Substitutions in a nanobody against a Frankia PAS domain-containing protein

The target was a PAS domain-containing protein from an unclassified Frankia.

Target sequence: MEPFTVVVADTEGVVRSWDTEAESLFGHPANKIVGSTLDVIIPEAYREAHWTAFRALMSGATADEPSERGAVVLPVQCHDGSLRPTGVRLMLLRDPWGRPVGAAAVFTSPDAAPEGAEPLPEL

Starting nanobody, numbered sequentially along the chain: QVQLQESGGGLVQAGGSLRLSCAASGSNSFLIETGWYRQAPGKQRELLASIGLYGVRNYADSVKDRFTISRDNAKNTVYLQINSLKPEDTAVYYCNSDYYSYDGKTYDYWGQGTQVTVSS

Co-folded model of the target and the binder:
């Protein structure tokens, strides 16, 4: 089992890829979550903030410097309803002409940080 | 509880620059967004800049050529670089941060403010 998972979504935030590590880590079966929006992993009160930022990025908004590019600890909502604090780095996906076509997100445990690494943005 | 502390204000000559800091400390919560605001005497508090999820930044039109918001994750601090200062930038500057709590709700917190005074 890999210590991380990669989730892919299109420009509308619809899940296109959900591997076996994501199923194990978050409990959502791929056959249920692929084709759904990211809402299923985002707690309700957090959704507006997520979608505002996601849509801004798909529209070309300026993001942080590379060292801060999309990295956060998110309260991922697991299939059983529990929240799993998870380190996430979001990467904008572009076609050969530079147009946004979606995003890839790498999820990992905050505990998997290498020695001396800067903490992710959370309290 | 989250506590926010602004610093970096002071007296500066017109044309000068300051870097304001908003340092966060406190309980286990998930940061959503931090905004910098200012309020001059007799005026409404106005939003100047914000930095949200995934590092997305926004600026008020009145300041977007002169102000820059940034975040240092290691120090849990958000900065506002304020350049080419004018006497009309004189105000108390505040930071506000929104957090998601494990109780399923969002909460916002304000700092106490830092005074910026720009002399002509």
């Amino acid at each position: 089992m890999e210590p991380f998972t990669v989730v892919v979504a299109d420009t509308e935030g619809v899940v296109r890829s959900w591997d076996t590590e994501a199923e194990s880590l978050f409990g959502h079966p791929a056959n249920k979550i692929v084709g759904s929006t990211l809402d299923v992993i985002i707690p309700e009160a957090y959704r507006e903030a997520h979608w505002t930022a996601f849509r801004a990025l798909m529209s070309g908004a300026t993001a942080d410097e590379p060292s801060e590019r999309g990295a956060v600890v998110l309260p991922v909502q697991c299939h059983d309803g529990s929240l799993r604090p998870t380190g996430v780095r979001l990467m904008l996906l572009r076609d050969p002409w530079g147009r946004p076509v979606g995003a890839a997100a790498v999820f990992t445990s905050p505990d998997a940080a290498p020695e001396g690494a800067e903490p992710l943005p959370e309290l | 509880q989250v506590q926010l502390q602004e610093s970096g204000g002071g007296l500066v000559q017109a044309g000068g620059s300051l870097r304001l800091s908003c340092a966060a400390s406190g309980s286990n919560s998930f940061l959503i967004e931090t905004g910098w605001y200012r309020q001059a005497p007799g005026k409404q508090r106005e939003l100047l800049a914000s930095i949200g999820l995934y590092g997305v930044r926004n600026y008020a039109d009145s300041v977007k050529d002169r102000f820059t918001i940034s975040r240092d994750n290691a120090k849990n601090t958000v900065y506002l670089q304020i350049n080419s200062l004018k006497p009309e930038d004189t105000a108390v500057y505040y930071c506000n941060s929104d957090y998601y709590s494990y109780d399923g709700k969002t909460y916002d917190y304000w700092g106490q403010g830092t005074q910026v005074t720009v002399s002509s």

All structures and effects on binding described here were computed, not measured.

The first mutant, Gly55→Lys in the nanobody's CDR2, was predicted to be very harmful. Gly55 had formed a backbone-to-backbone hydrogen bond with target Asp64, whereas lysine lay against target Glu68 and formed a salt bridge with it. The charge pair apparently could not make up for the close backbone approach that glycine allowed. The starting design remained the baseline.

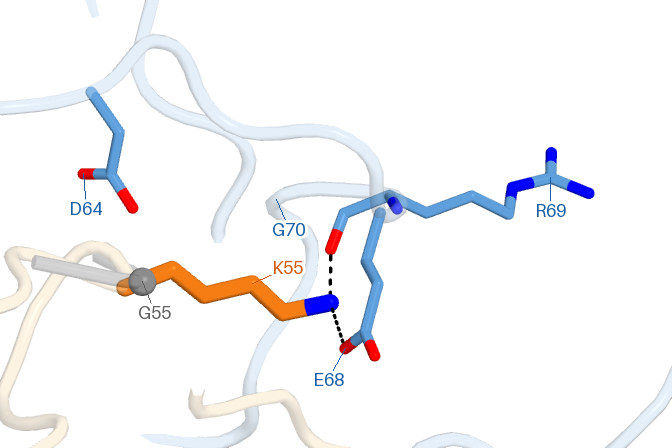
Gly55→Lys near target Asp64 and Glu68, with the old side chain in gray, the new one in orange and target residues in blue. The close-ups each come from a single predicted structure, whose polar contacts are dashed; the discussion ignores those that don't recur across predictions.

Next door, Tyr54→Ile was also predicted to do great harm. The tyrosine had hydrogen-bonded to target His50 and rested against His50, Ala53, Leu57 and Leu90, a largely nonpolar patch. The mutant could not be placed reliably on the target, suggesting that a shorter, branched side chain could not stand in for the ring.

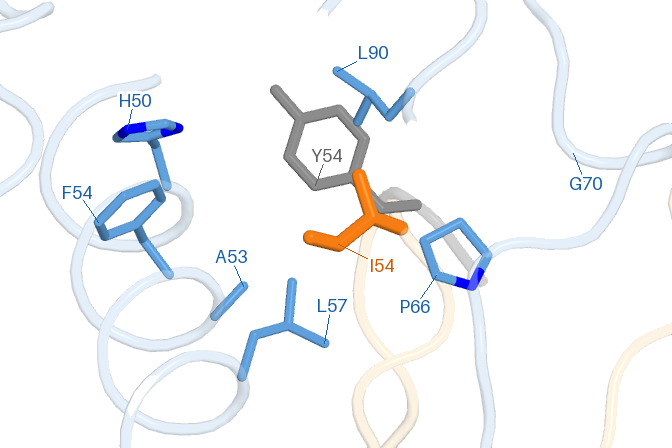
Tyr54→Ile among target His50, Ala53, Leu57 and Leu90.

Combining Tyr54→Asp with Gly55→Lys was strongly harmful in the prediction. No dependable binding arrangement emerged. The pair removed both the ring that covered the target helix and the glycine that bonded to target Asp64, so either substitution could have contributed.

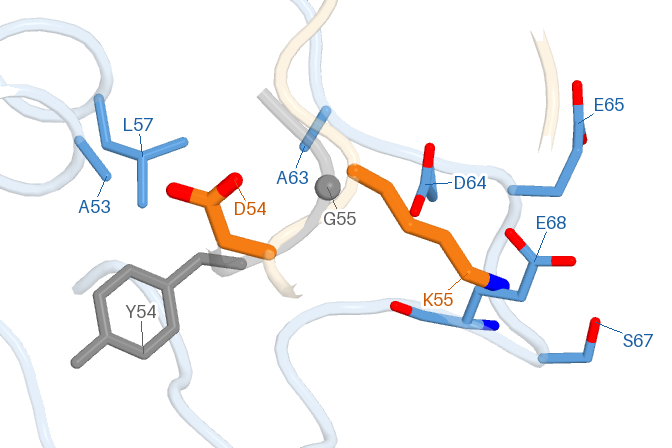
Tyr54→Asp and Gly55→Lys, overlaid on the earlier design's pose, near target Ala53, Leu57, Asp64 and Glu68.

In CDR1, Phe30→Lys was predicted to be severely harmful. Phenylalanine had covered target Val73, Leu74, Pro75 and Pro85, and with lysine the nanobody's position became uncertain. These nonpolar side chains would offer a charged group little in return for the water it must shed.

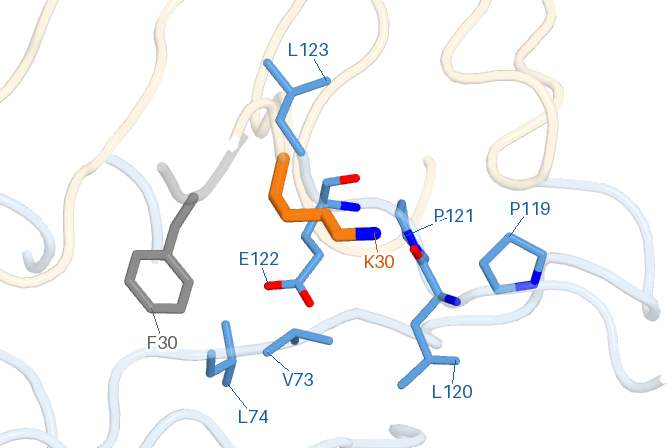
Phe30→Lys, overlaid on the earlier design's pose, near target Val73, Leu74 and Pro121.

The CDR3 substitution Tyr99→Val was predicted to be harmful, though less severely. Tyrosine had reached target Leu123, but valine made no lasting contact, probably because it was too short. Nanobody Phe30 also lost its contact with target Pro85, so the effect extended to another loop.

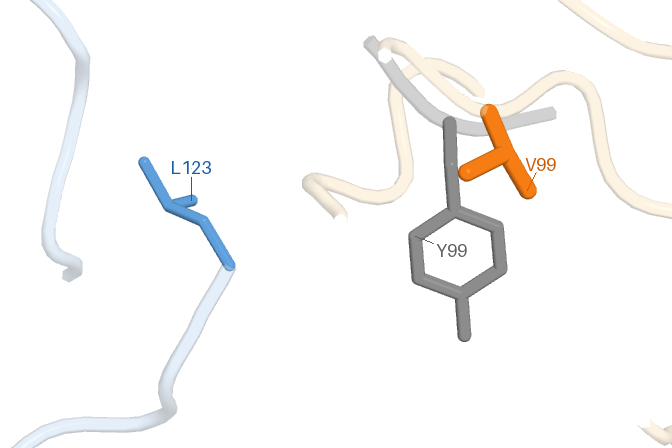
Tyr99→Val beside target Leu123.

For the double mutant Gly26→Phe and Gly104→Tyr, the predicted harm was large. The glycines had only grazed target Leu123 and Ala45, respectively, yet the mutant had no well-defined placement. Such faint contacts do not explain the result, although bulky rings may have crowded or reshaped the loops.

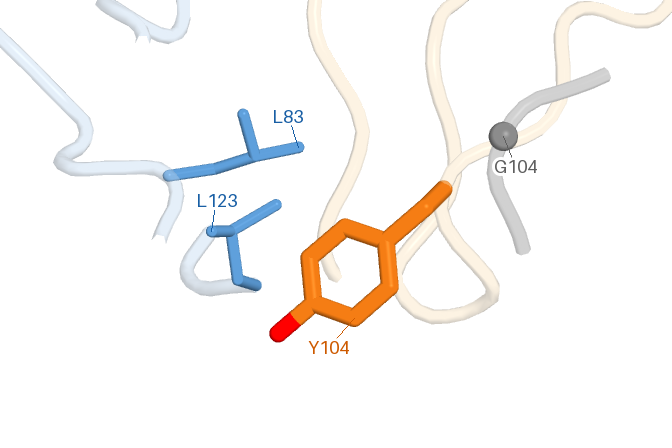
Gly104→Tyr with target Leu83 and Leu123.

Ile51→Arg in CDR2 was predicted to be helpful. Isoleucine had scarcely reached target Asp64, while arginine formed salt bridges with both Asp64 and Glu68. A long, positive side chain plausibly suited this acidic stretch. The nanobody's framework joined in as well, with Asp72 forming a salt bridge to target Arg69 and Asn73 hydrogen-bonding to that residue's backbone. This mutant became the baseline.

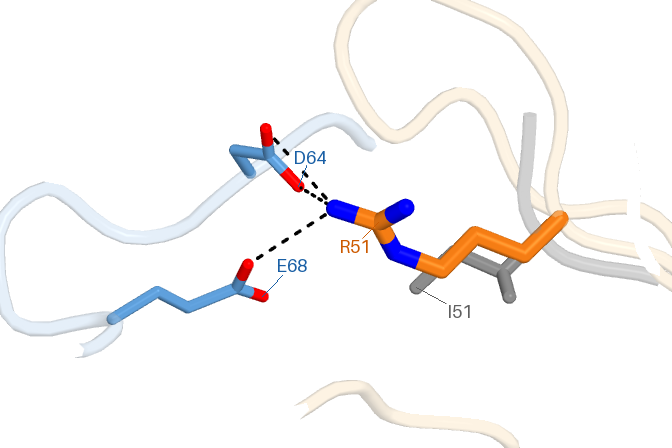
Ile51→Arg with target Asp64 and Glu68.

On that background, Leu31→Ile together with Tyr54→Phe was computed to be harmful. Nanobody residue 31 traded a glancing contact with target Tyr46 for packing against Leu123. The new phenylalanine kept the tyrosine's packing partners and added the target's own Phe54, but lacked the hydroxyl that had bonded to target His50. Losing that bond may have outweighed the added packing, though the two substitutions were not tested separately.

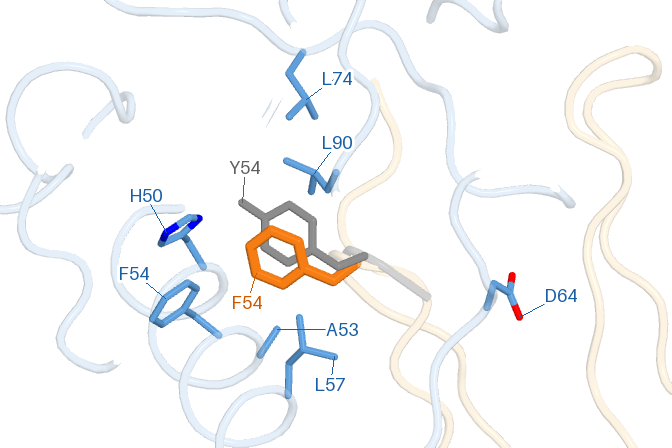
Tyr54→Phe among target His50, Ala53, Phe54, Leu57 and Leu90.

The prediction for Phe30→Leu was likewise harmful. Leucine kept target Leu74 and reached Tyr46, but gave up Val73, Pro75 and Pro85. The framework bonds to target Arg69 also disappeared, as did the contact between nanobody Tyr100 and target Leu83. Taken with the lysine mutant, this suggested that position 30 needed the breadth of a ring as well as nonpolar character.

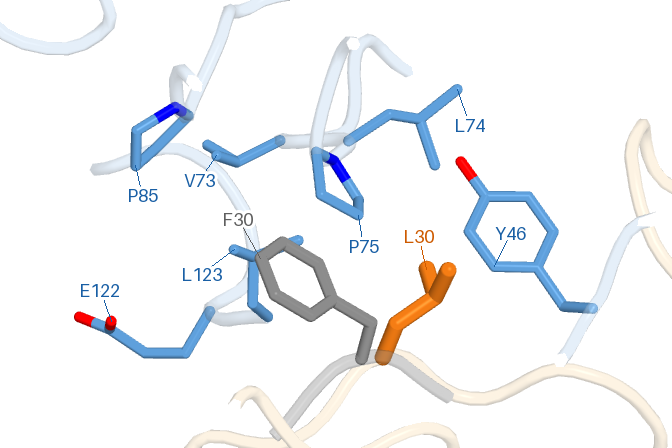
Phe30→Leu with target Tyr46, Val73, Leu74, Pro75 and Pro85.

Tyr100→Phe was predicted to be harmless, leaving the design about where it stood. Either ring contacted target Pro43, Ala45, Tyr46, Pro75 and Leu83, so the hydroxyl seemed dispensable here. Elsewhere, nanobody Thr106 gained contact with target Ala45, and nanobody Arg57 lost a backbone hydrogen bond to target Thr62. The substitution was not carried forward.

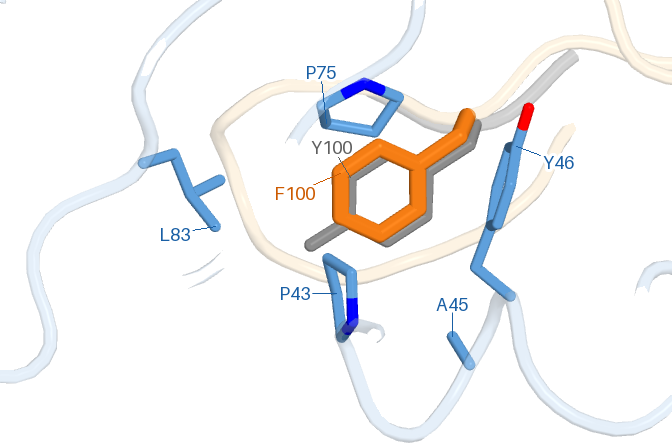
Tyr100→Phe among target Pro43, Ala45, Tyr46, Pro75 and Leu83.

Introduced alone into the baseline, Tyr54→Asp was predicted to be highly harmful. The modelled complex was unreliable even with Gly55 left intact. A short, charged side chain was presumably a poor match for target Ala53, Leu57 and Leu90, which the tyrosine had covered.

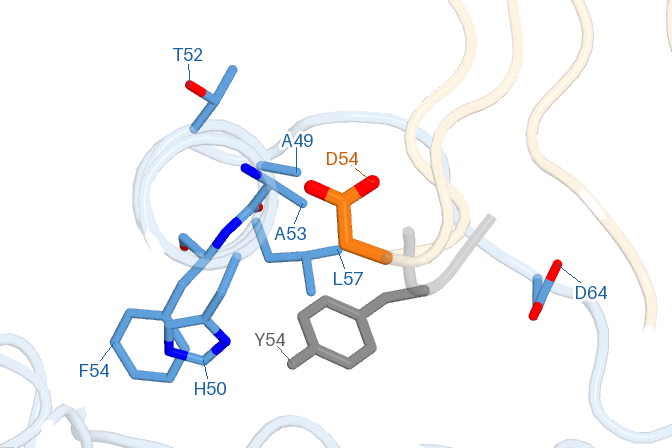
Tyr54→Asp, overlaid on the earlier design's pose, near target His50, Ala53 and Leu57.

The CDR3 pair Asp103→Ser and Gly104→Arg came out as helpful in the prediction. Neither residue at position 103 held a steady contact. At 104, where glycine had merely brushed target Ala45, arginine hydrogen-bonded to the backbone of target Gly81 and lay against Leu83, a natural use of its polar tip and hydrocarbon stem. Nanobody Leu53 and Thr106 gained contacts with target Leu74 and Ala45, respectively, while the backbone bond from nanobody Arg57 to target Thr62 was lost. The contacts pointed to arginine, but removing the neighboring negative charge may also have mattered. Both substitutions joined Arg51 in the baseline.

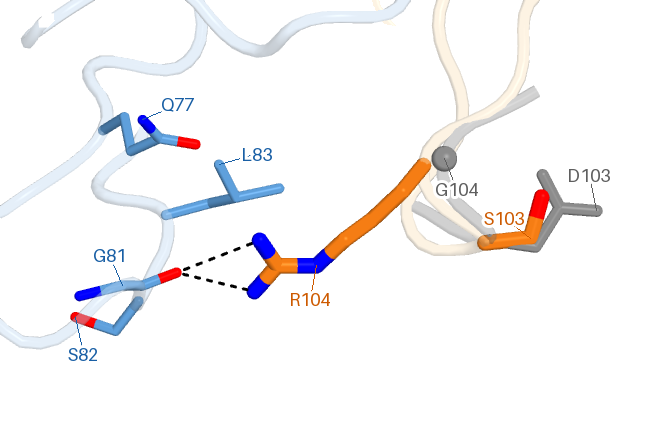
Gly104→Arg and Asp103→Ser near target Gln77, Gly81, Ser82 and Leu83.

Leu53→Lys with Arg104→Lys was predicted to be very harmful. Leucine had nestled among target Tyr46, Ala49, His50 and Leu74, and the mutant found no convincing fit. Placing a charge in that site was a likely cause, although the change at 104 may also have sacrificed the contacts with target Gly81 and Leu83.

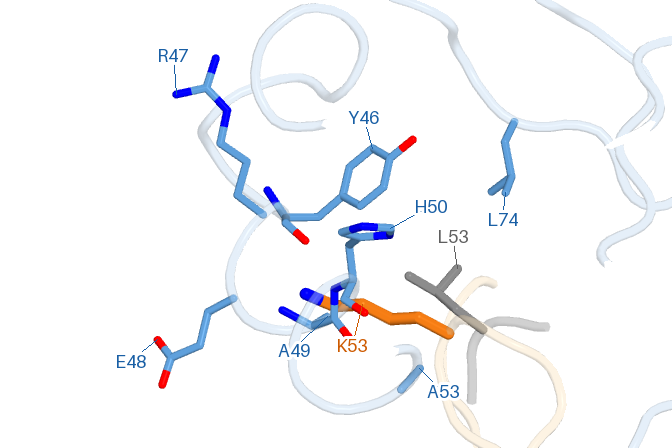
Leu53→Lys, overlaid on the earlier design's pose, among target Tyr46, Ala49, His50 and Leu74.

A large harmful effect was predicted for Thr106→Gln. Threonine had touched target Ala45, whereas glutamine found no stable partner, and the nanobody shifted. New contacts appeared, including a salt bridge from nanobody Arg57 to target Glu68, but nanobody Phe30 left target Val73, Leu74 and Pro75. That distant loss may have mattered more than the local one.

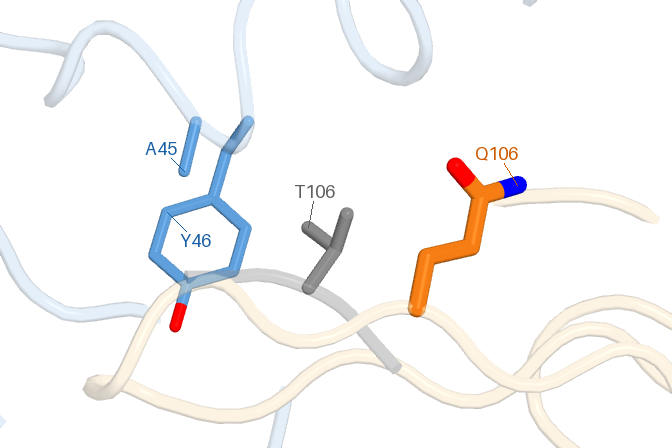
Thr106→Gln beside target Ala45 and Tyr46.

The mutant carrying Leu53→Phe and Tyr54→Phe was computed to be strongly harmful. Its position on the target could not be established. A rigid ring may have fitted badly where leucine had sat against the target helix, and the hydroxyl that bonded to target His50 was gone too. Their separate shares of the harm were unknown.

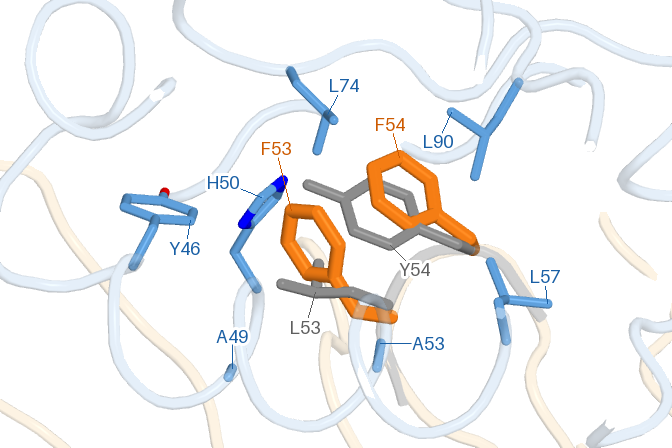
Leu53→Phe and Tyr54→Phe with target Tyr46, Ala49, His50, Leu57 and Leu74.

Leu53→Met was predicted to do severe harm. Methionine retained target Ala49 and His50 but lost Tyr46 and Leu74. The nanobody moved, restoring the backbone bond from its Arg57 to target Thr62 but pulling its Phe30 off target Val73, Leu74 and Pro75. Since both side chains are nonpolar and similar in size, leucine's branched shape was probably what suited the site.

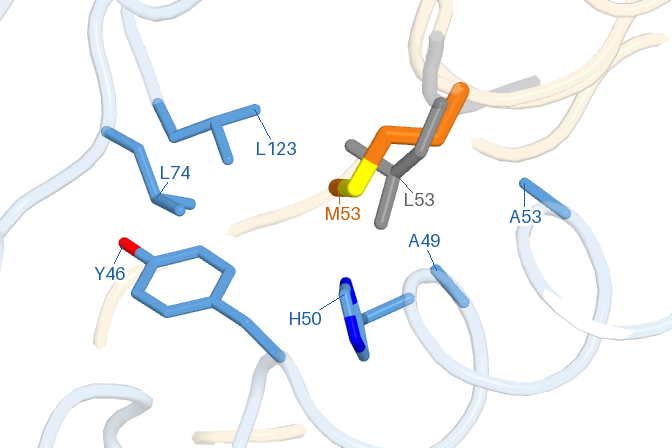
Leu53→Met among target Tyr46, Ala49, His50 and Leu74.

The best design overall carried Ile51→Arg, Asp103→Ser and Gly104→Arg. It was predicted to bind far better than the starting nanobody, and its interface was modelled with confidence.

Final sequence: QVQLQESGGGLVQAGGSLRLSCAASGSNSFLIETGWYRQAPGKQRELLASRGLYGVRNYADSVKDRFTISRDNAKNTVYLQINSLKPEDTAVYYCNSDYYSYSRKTYDYWGQGTQVTVSS

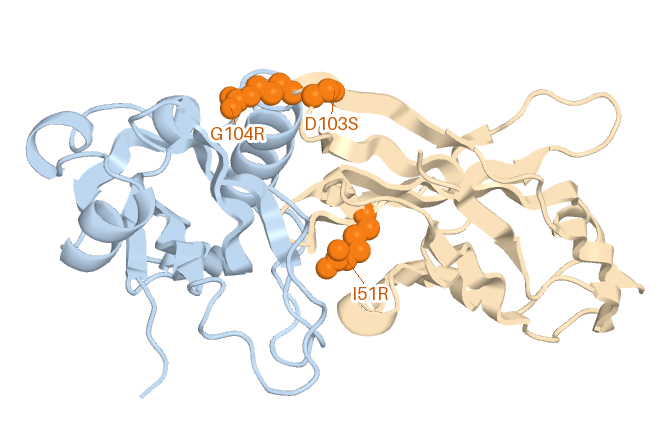
The whole final complex, with the target in pale blue, the nanobody in pale orange and the side chains that differ from the start as orange spheres.

Against this target, the predictions favored a closely fitted nonpolar core. In the nanobody, that meant phenylalanine at 30 over target Val73, Leu74, Pro75 and Pro85, leucine at 53 against target Tyr46, Ala49, His50 and Leu74, and tyrosine at 54 to cover the target helix and bond to its His50. Position 100 accepted either tyrosine or phenylalanine. Glycine at 55, tyrosine at 99 and threonine at 106 were each preferred to the one alternative tried.

Around that core, the predictions favored arginine at 51, and arginine at 104 together with serine at 103. Arg104 reached target Gly81 and Leu83. The salt bridges of Arg51 were not among the final model's steady contacts, but the framework bonds to target Arg69 that arrived with it remained. The changes to avoid, by the same predictions, were charges at 30, 53 or 54, nonpolar replacements of a different shape at those positions, and bulky rings at 26 and 104 together.